# Mutating a minibinder against a DNA ligase D phosphoesterase domain

The target was a DNA ligase D 3'-phosphoesterase domain-containing protein.

Target sequence: MALGRYKQKRRFTETPEPAGQIKTKGSSRFVVHKHQASHLHYDFRLELPAYAPWTSAGKPKKIGKGKIVLKSWAVPKGVPEKPSIKHLAVAVEDHPVDYLNFEGIIPEGNYGAGRVEIWDKGKFKLIEYTQKFLEFELEGKRLRGKYVLAQFTDQKKNWLIFKMKS

Starting minibinder: NLERIMLARELRSLSRQLDKVISERFAYIKSVDLSGDYGGAEERIDAYSAEIERLMEKWASVQDKLNQ

Predicted starting complex, target first:
């Protein structure tokens, strides 16, 4: 069911967004998209398996099984560049890996209408990945260092993102 | 002790308030995007964002006290 919600929300005859193919190999890339819609926000995306392979105790399960997607969060204030600043990150539907290099204008009348451009991208090193918590190290042009994404309320879509102190 | 219990209750209350305001903001933005009626939308979205920011600052302050 990977990408089901992504495809459900879109009309590919009306948007330049990729329909996407399911991939089983990933290269641990991230992208931050700047999204000029009805309100400016940023989208943070990590190339990851669709389902978390780690237990809540942080021990790895067997990795490499299953579908690779861009796990995605809307980050209204953008990903923090300074340590200890915590910003809201709202989990959204998984995106196809092909979206990693997407830039363009999504026409009005479509889900996510507005201008999308790449603000930062690069590789990352995964440290921990559970259903409620991710720790990783970013190697982007703007964003570098250790970061955390963690659920912080009863609603599973509401996460915090922050840069760790070195 | 009683202080830690009261801080934990406040954290949970702030979390519930955050869930509500975040949901309301997303619903409002969705309605604006679907209708195409942007009159006054930026001001309303900014008001939601300011309230979320205020609540998150309080949440972080209470969380810091709990970690002492």
């Amino acid at each position: 069911m990977a990408l089901g919600r992504y495809k459900q929300k879109r009309r590919f005859t009306e948007t330049p967004e990729p329909a996407g193919q399911i991939k089983t190999k990933g290269s641990s890339r991230f992208v931050v998209h700047k999204h000029q819609a009805s309100h400016l926000h940023y989208d943070f995306r990590l190339e990851l398996p669709a389902y978390a392979p780690w237990t809540s105790a942080g021990k790895p399960k067997k990795i490499g099984k299953g579908k690779i997607v861009l796990k995605s969060w809307a980050v209204p204030k953008g990903v923090p560049e300074k340590p200890s600043i915590k910003h809201l990150a709202v989990a959204v539907e998984d995106h196809p890996v092909d979206y990693l290099n997407f830039e363009g204008i999504i026409p009005e009348g479509n889900y996510g209408a507005g201008r999308v451009e790449i603000w930062d991208k690069g590789k990352f090193k995964l440290i921990e990945y559970t259903q409620k918590f991710l720790e990783f190290e970013l190697e982007g042009k703007r964003l570098r260092g250790k970061y955390v994404l963690a659920q912080f309320t009863d609603q599973k879509k509401n996460w915090l993102i922050f840069k760790m102190k070195s | 002790n009683l202080e830690r219990i009261m801080l934990a209750r406040e954290l949970r209350s702030l979390s519930r308030q955050l869930d509500k305001v975040i949901s309301e903001r997303f619903a409002y933005i969705k309605s604006v995007d679907l209708s195409g009626d942007y009159g006054g939308a930026e001001e309303r979205i900014d008001a939601y964002s300011a309230e979320i920011e205020r609540l998150m600052e309080k949440w972080a302050s209470v969380q810091d006290k709990l970690n002492q």

Every structure and effect described here came from computational prediction, and nothing was measured in the lab.

## Trial 1: S15N/F26E/E53D/W59F

S15N/F26E/E53D/W59F was predicted to diminish binding relative to the starting design, which remained the current lead. The binder's W59 had spanned target F152 and L160, whereas the smaller F59 reached only F152. Binder N15 and D53 preserved the contacts with target T153 and K77, and E26 only grazed target V90. Elsewhere, binder D33 lost its hydrogen bond to target S38.

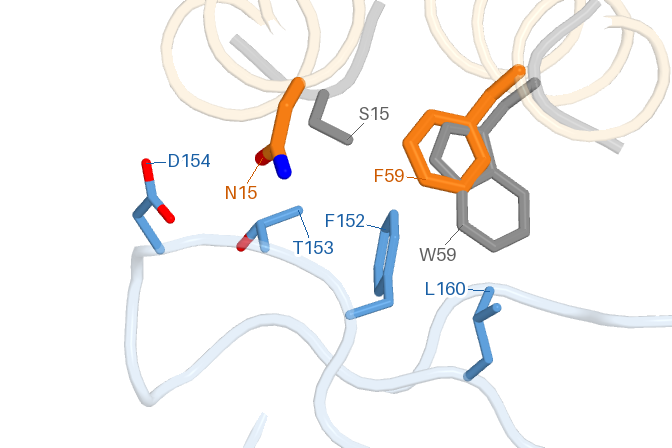
S15N and W59F near target F152, T153 and L160, with old side chains gray, new ones orange and target residues blue. In every panel, a dashed line is a polar contact in that particular model; the description keeps to bonds found in a majority of the models.

## Trial 2: D33E/I45V/M56R

With D33E/I45V/M56R, predicted binding diminished sharply. The variant could not be placed reliably on the target. In the current lead, D33 hydrogen-bonded to target S38, I45 touched target H39, and M56 lay against target H87 and L88. A charged arginine may have suited that leucine poorly, though no mutation was isolated.

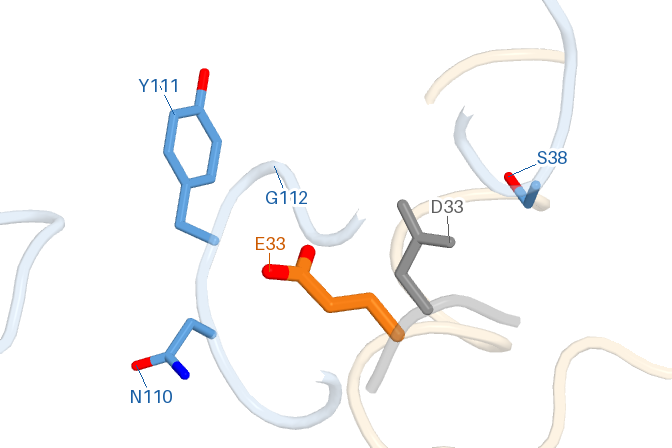
D33E, overlaid on the earlier pose, near target S38, Y111 and G112.

## Trial 3: W59F

W59F alone was predicted to diminish binding greatly. No dependable complex emerged, suggesting that this design relied on the broad indole covering target F152 and L160. The contacts did not explain why the same mutation did less harm in the combination of trial 1.

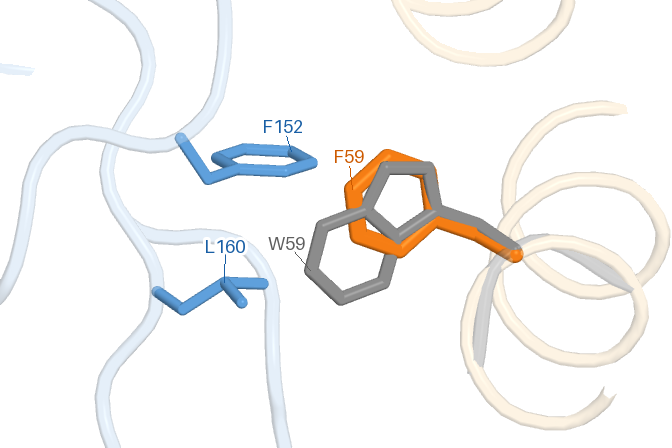
W59F, overlaid on the earlier pose, beside target F152 and L160.

## Trial 4: S23N/E53D/M56K/W59F

S23N/E53D/M56K/W59F strongly diminished predicted binding, and the binder's placement became uncertain. M56K put a charge where methionine had met target H87 and L88, but W59F had already been enough to cause a large loss, so the effect of the other mutations could not be judged.

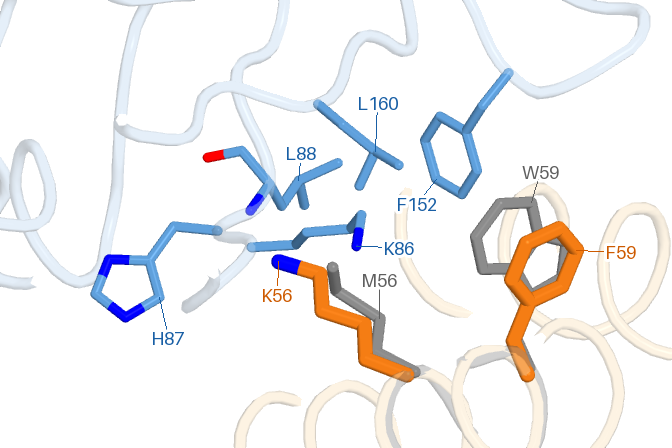
M56K and W59F, superimposed on the earlier pose, near target L88, F152 and L160.

## Trial 5: S15K/S49D/E53D/S61E

S15K/S49D/E53D/S61E was predicted to boost binding and became the current lead. Binder K15 rested against target T153 as serine had, and D53 kept the salt bridge to target K77. Binder D49 newly brushed target H39, while position 61 still had no lasting contact. Binder D19 also came close to the like-charged target D154. These modest changes did not clearly explain the gain.

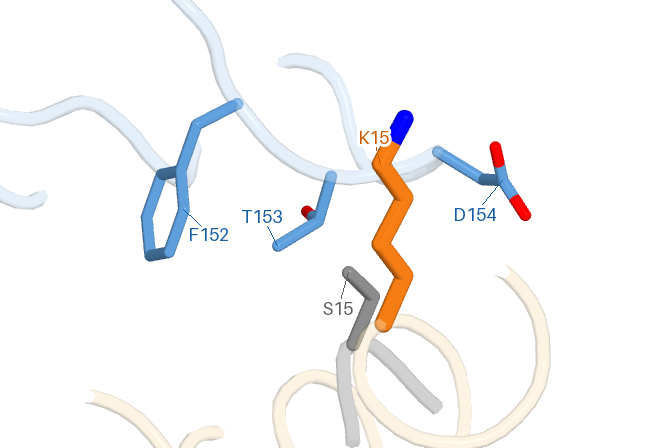
S15K beside target F152, T153 and D154.

## Trial 6: K15A/I22Q/R25L/F26W

Predicted binding was greatly diminished by K15A/I22Q/R25L/F26W, which gave no trustworthy binding geometry. The original residues, all on the binder's first helix, had met target T153, L88, N158, P76 and V90. A polar glutamine beside target L88 or a bulkier ring beside V90 could have spoiled the fit.

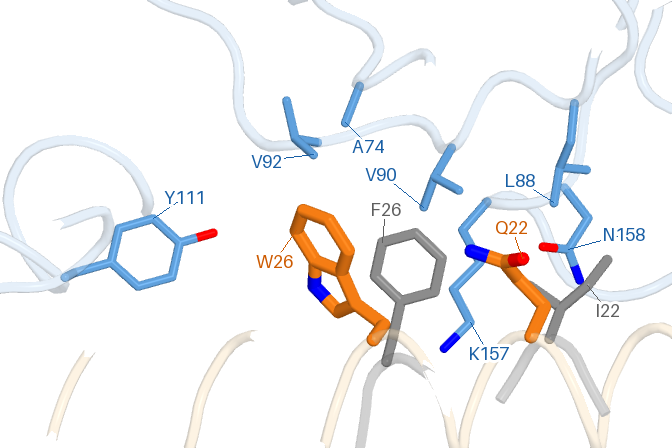
I22Q and F26W near target A74, L88, V90 and N158.

## Trial 7: I22M

The single mutation I22M was predicted to diminish binding severely. Binder I22 had nestled against target L88 and N158, and the variant found no reliable position. Since methionine is also nonpolar, the site probably favored the compact, branched shape of isoleucine over a longer, more flexible chain.

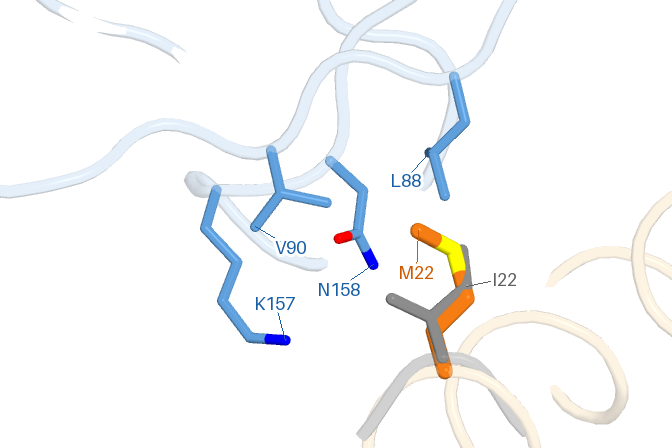
I22M, overlaid on the earlier pose, near target L88 and N158.

## Trial 8: D19E/F26Q/D33E

D19E/F26Q/D33E diminished computed binding by a wide margin and left the complex poorly defined. Binder D19 had hydrogen-bonded to target T153 and N158 and to the backbone of D154 and Q155. Such a network may not accommodate glutamate's extra carbon, although F26Q also removed a ring from target V90 and D33E lengthened the partner of target S38.

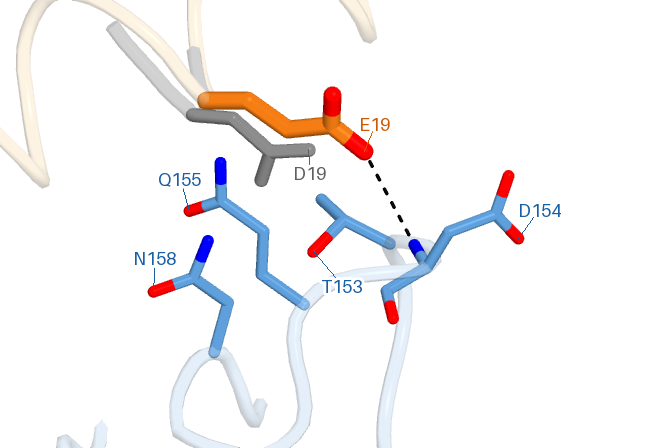
D19E among target T153, D154, Q155 and N158.

## Trial 9: K15R/L18Q/R25A

For K15R/L18Q/R25A, the prediction was much diminished binding. The new contacts could not be determined with confidence. L18Q made the neighbor of target F152 polar, and R25A removed the long chain that had leaned on target P76. Either may have cost nonpolar contact, and a role for K15R beside target T153 could not be excluded.

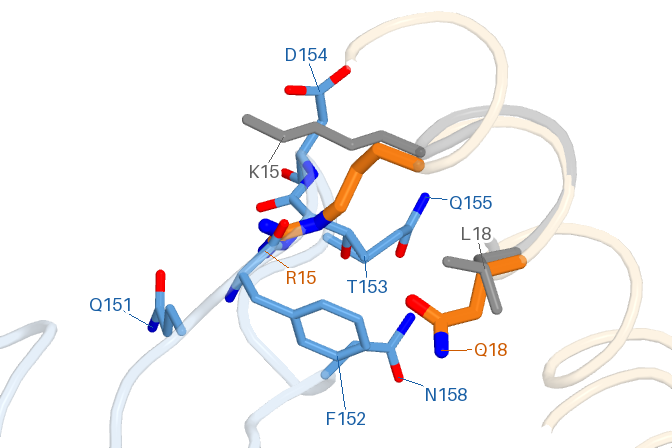
K15R and L18Q, superimposed on the earlier pose, near target F152 and T153.

## Trial 10: D19N/S23W/W59T

D19N/S23W/W59T was predicted to diminish binding drastically, with no credible docked arrangement. The mutations neutralized the binder's hydrogen-bonding aspartate, added bulk near target K157, and took the aromatic ring away from target F152 and L160. Given trial 3, losing that ring might have been sufficient.

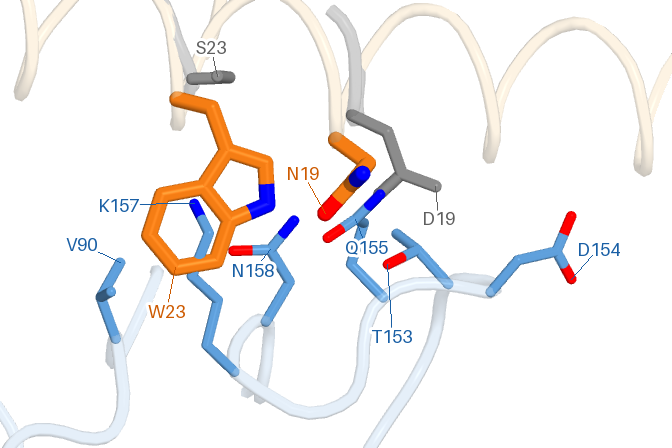
D19N and S23W, overlaid on the earlier pose, near target T153, K157 and N158.

## Trial 11: A60F

A60F boosted predicted binding and was carried forward into the current lead. Alanine had made no lasting contact, but phenylalanine reached target K86 and L160, probably using the leucine and the lysine's hydrocarbon stem as a nonpolar surface.

Farther away, binder F26 gained target A74, binder K30 gained target Y111, and binder D33 traded its hydrogen bond with target S38 for a backbone-to-backbone one with G109. Binder L18 and D19 lost close packing against target F152 and T153, respectively.

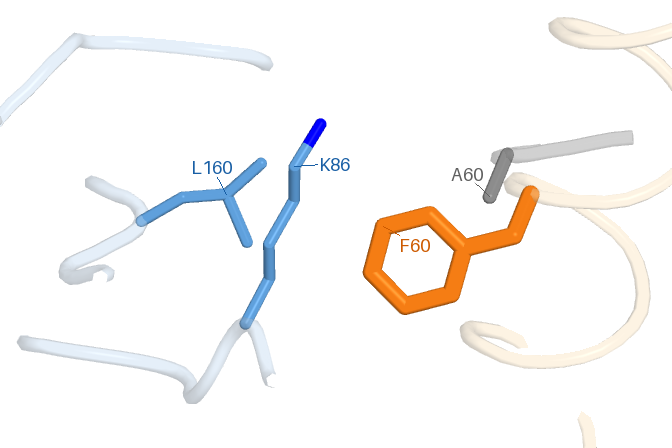
A60F beside target K86 and L160.

## Trial 12: L18W/S23T/Y38F/M56F

L18W/S23T/Y38F/M56F was predicted to diminish binding substantially. Binder L18 had only skimmed target F152 and T153, while W18 pressed against both and against L88, N158 and L160. Binder position 56 left target L88 for K86, F152 and L160, and position 38 lost target E108. Binder D19 also lost its bonds to the backbone of target D154 and Q155, so the added bulk may have come at the expense of that polar network.

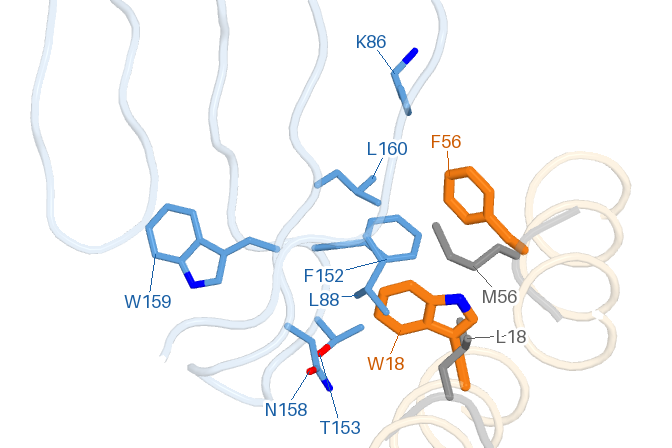
L18W and M56F near target K86, L88, F152 and L160.

## Trial 13: D19K/G36N/A41Q/F60Y

Modelled binding diminished steeply with D19K/G36N/A41Q/F60Y, and the binder's location was unresolved. Binder G36 and A41 had lacked stable target contacts, which made the other two mutations likelier causes. Lysine might have complemented target D154, but it could not accept hydrogen bonds as D19 had. F60Y added a hydroxyl to the ring beside target K86 and L160.

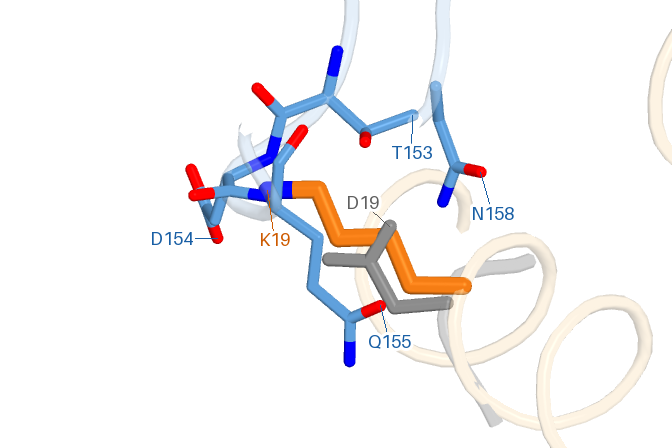
D19K, overlaid on the earlier pose, among target T153, D154, Q155 and N158.

## Trial 14: D49E

On its own, D49E was predicted to diminish binding sharply. Aspartate had brushed target H39, and glutamate made only faint contact with H39 and P76. However, the binder shifted, breaking the hydrogen bonds from its D19 to the backbone of target D154 and Q155, and from its D33 to that of target G112. One extra carbon apparently disturbed the fit well beyond its own site.

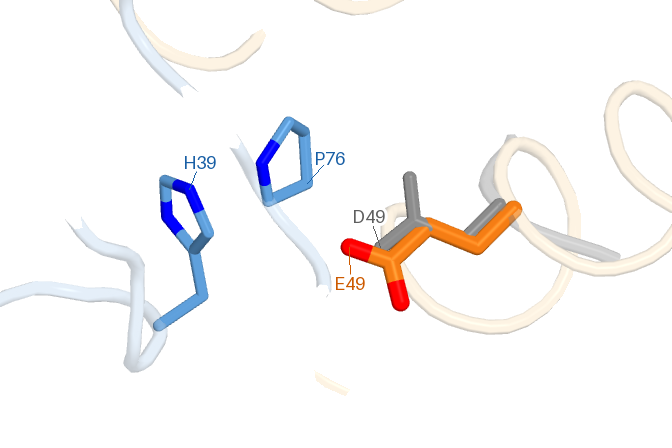
D49E beside target H39 and P76.

## Trial 15: Y38K/E42K/W59F

Y38K/E42K/W59F was predicted to boost binding, making it the current lead. In the binder's loop, Y38 had lain against target S38 and E108, whereas K38 formed a salt bridge with E108. Binder position 42 gave up faint contacts with target S38 and H39, and F59 kept target F152 but not L160.

The salt bridge was a plausible source of the gain, though it was not tested alone. W59F may have been tolerated this time because binder F60 now covered target L160.

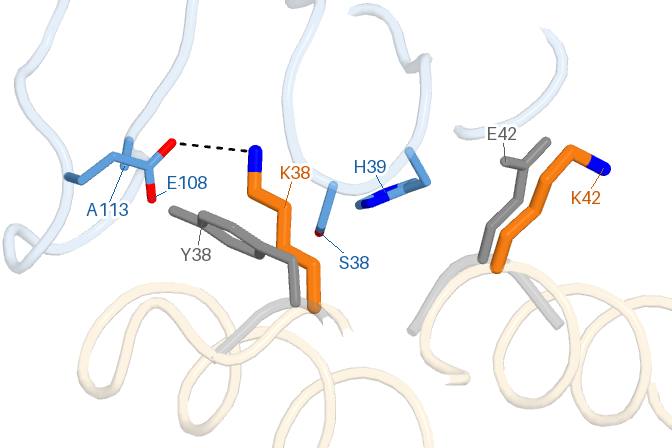
Y38K and E42K near target S38, H39 and E108.

## Trial 16: F60K

F60K diminished predicted binding. The lysine hydrogen-bonded to the backbone of target K86 but lost the ring's packing against K86 and L160, and binder M56 moved from target L88 to F152. Phenylalanine had now outperformed both alanine and lysine, consistent with a preference for a large nonpolar side chain here.

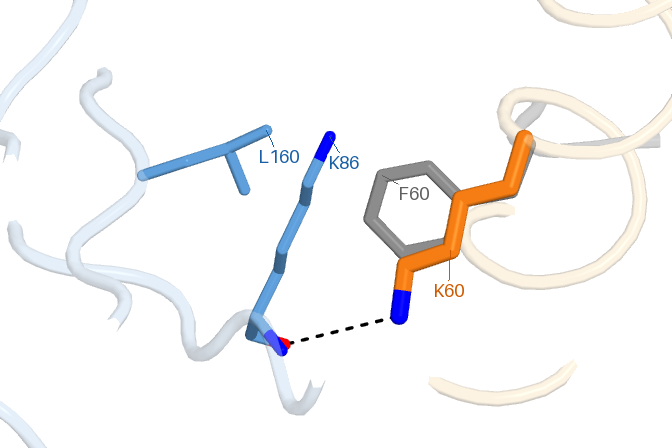
F60K beside target K86 and L160.

## Trial 17: R25L/D33A/M56S

R25L/D33A/M56S was predicted to diminish binding heavily and yielded no convincing complex. Binder R25 had touched target P76, D33 had bonded to the backbone of target G109 and G112, and M56 had covered target L88. Shortening these side chains together probably removed support at separate parts of the interface.

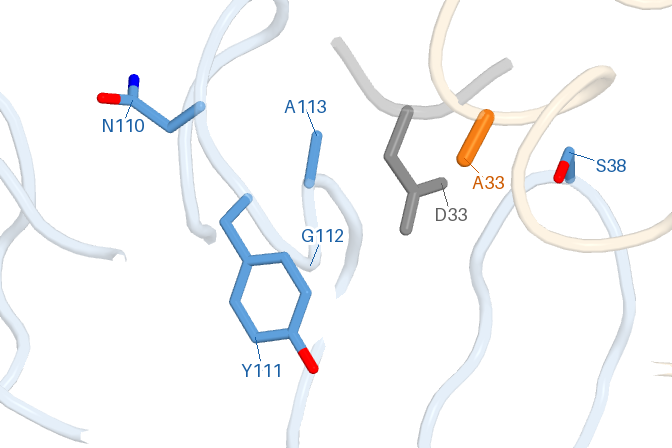
D33A near target N110, Y111 and G112.

## Trial 18: I22T/R25L/K30N/L34A

With I22T/R25L/K30N/L34A, binding was predicted to diminish. Binder T22 gained a hydrogen bond to target N158 but lost L88, and L25 gave up target P76 for a glancing contact with H39. Binder N30 retained target Y111, while A34 no longer reached N110 or Y111. The lost packing seemed to outweigh the new bond and the contacts gained elsewhere with target F152 and S38.

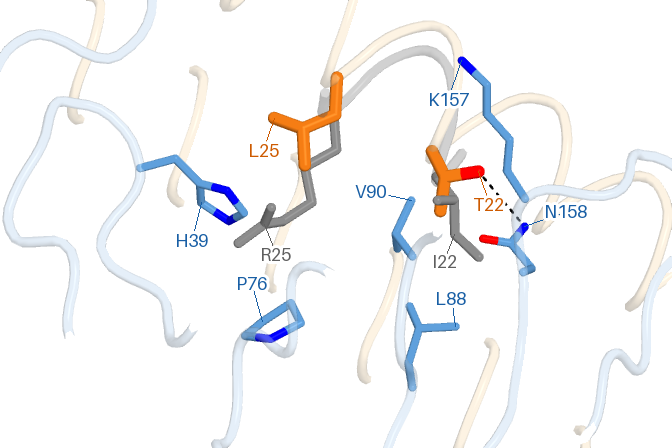
I22T and R25L near target H39, P76, L88 and N158.

## Trial 19: I29L

I29L left predicted binding essentially unchanged, and the current lead was kept. Isoleucine had sat against target H39, whereas leucine only grazed S38 and H39, suggesting that close contact at this position mattered little.

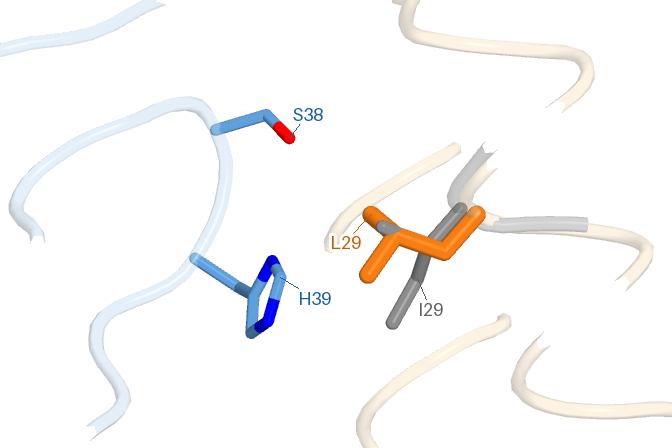
I29L beside target S38 and H39.

## The final design

The best design came from trial 15 and carried S15K/Y38K/E42K/S49D/E53D/W59F/A60F/S61E. Together these mutations were predicted to boost binding greatly over the start, and the interface was modelled with confidence.

Final sequence: NLERIMLARELRSLKRQLDKVISERFAYIKSVDLSGDKGGAKERIDAYDAEIDRLMEKFFEVQDKLNQ

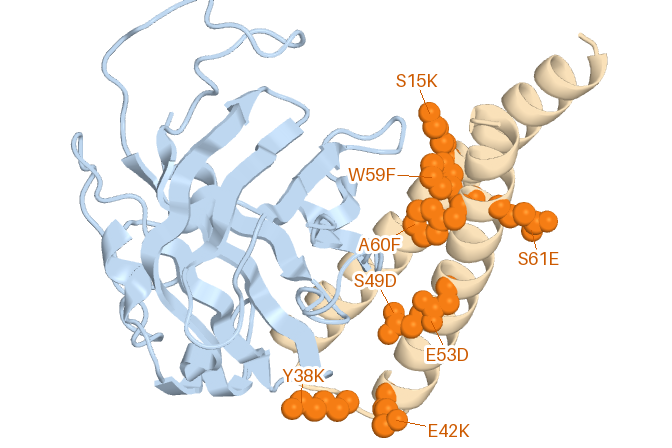
The final complex, with the target pale blue, the binder pale orange and side chains that differ from the start as orange spheres.

## What this target wants from a binder

On the binder's first helix, the predictions favored an aspartate at 19 to hydrogen-bond with target T153, D154, Q155 and N158, a branched isoleucine at 22 against target L88, and a phenylalanine at 26 over target A74 and V90. The best design also kept R25 against target P76, K30 and L34 against target Y111, and D33 bonded to the target backbone. Of these, only position 22 was tested alone.

In the loop and second helix, they favored complementary charges, with binder K38 facing target E108 and an acid at 53 facing target K77. Target L88, F152 and L160 were best covered by binder M56 and aromatic rings at 59 and 60, with phenylalanine at 59 succeeding only once F60 was present.

The predictions disfavored lengthening binder I22 or D49, even conservatively, and trading F60 for lysine. Every combination that replaced binder L18, D19 or M56 also fared far worse, so those positions called for caution, whether the change added bulk or altered polarity.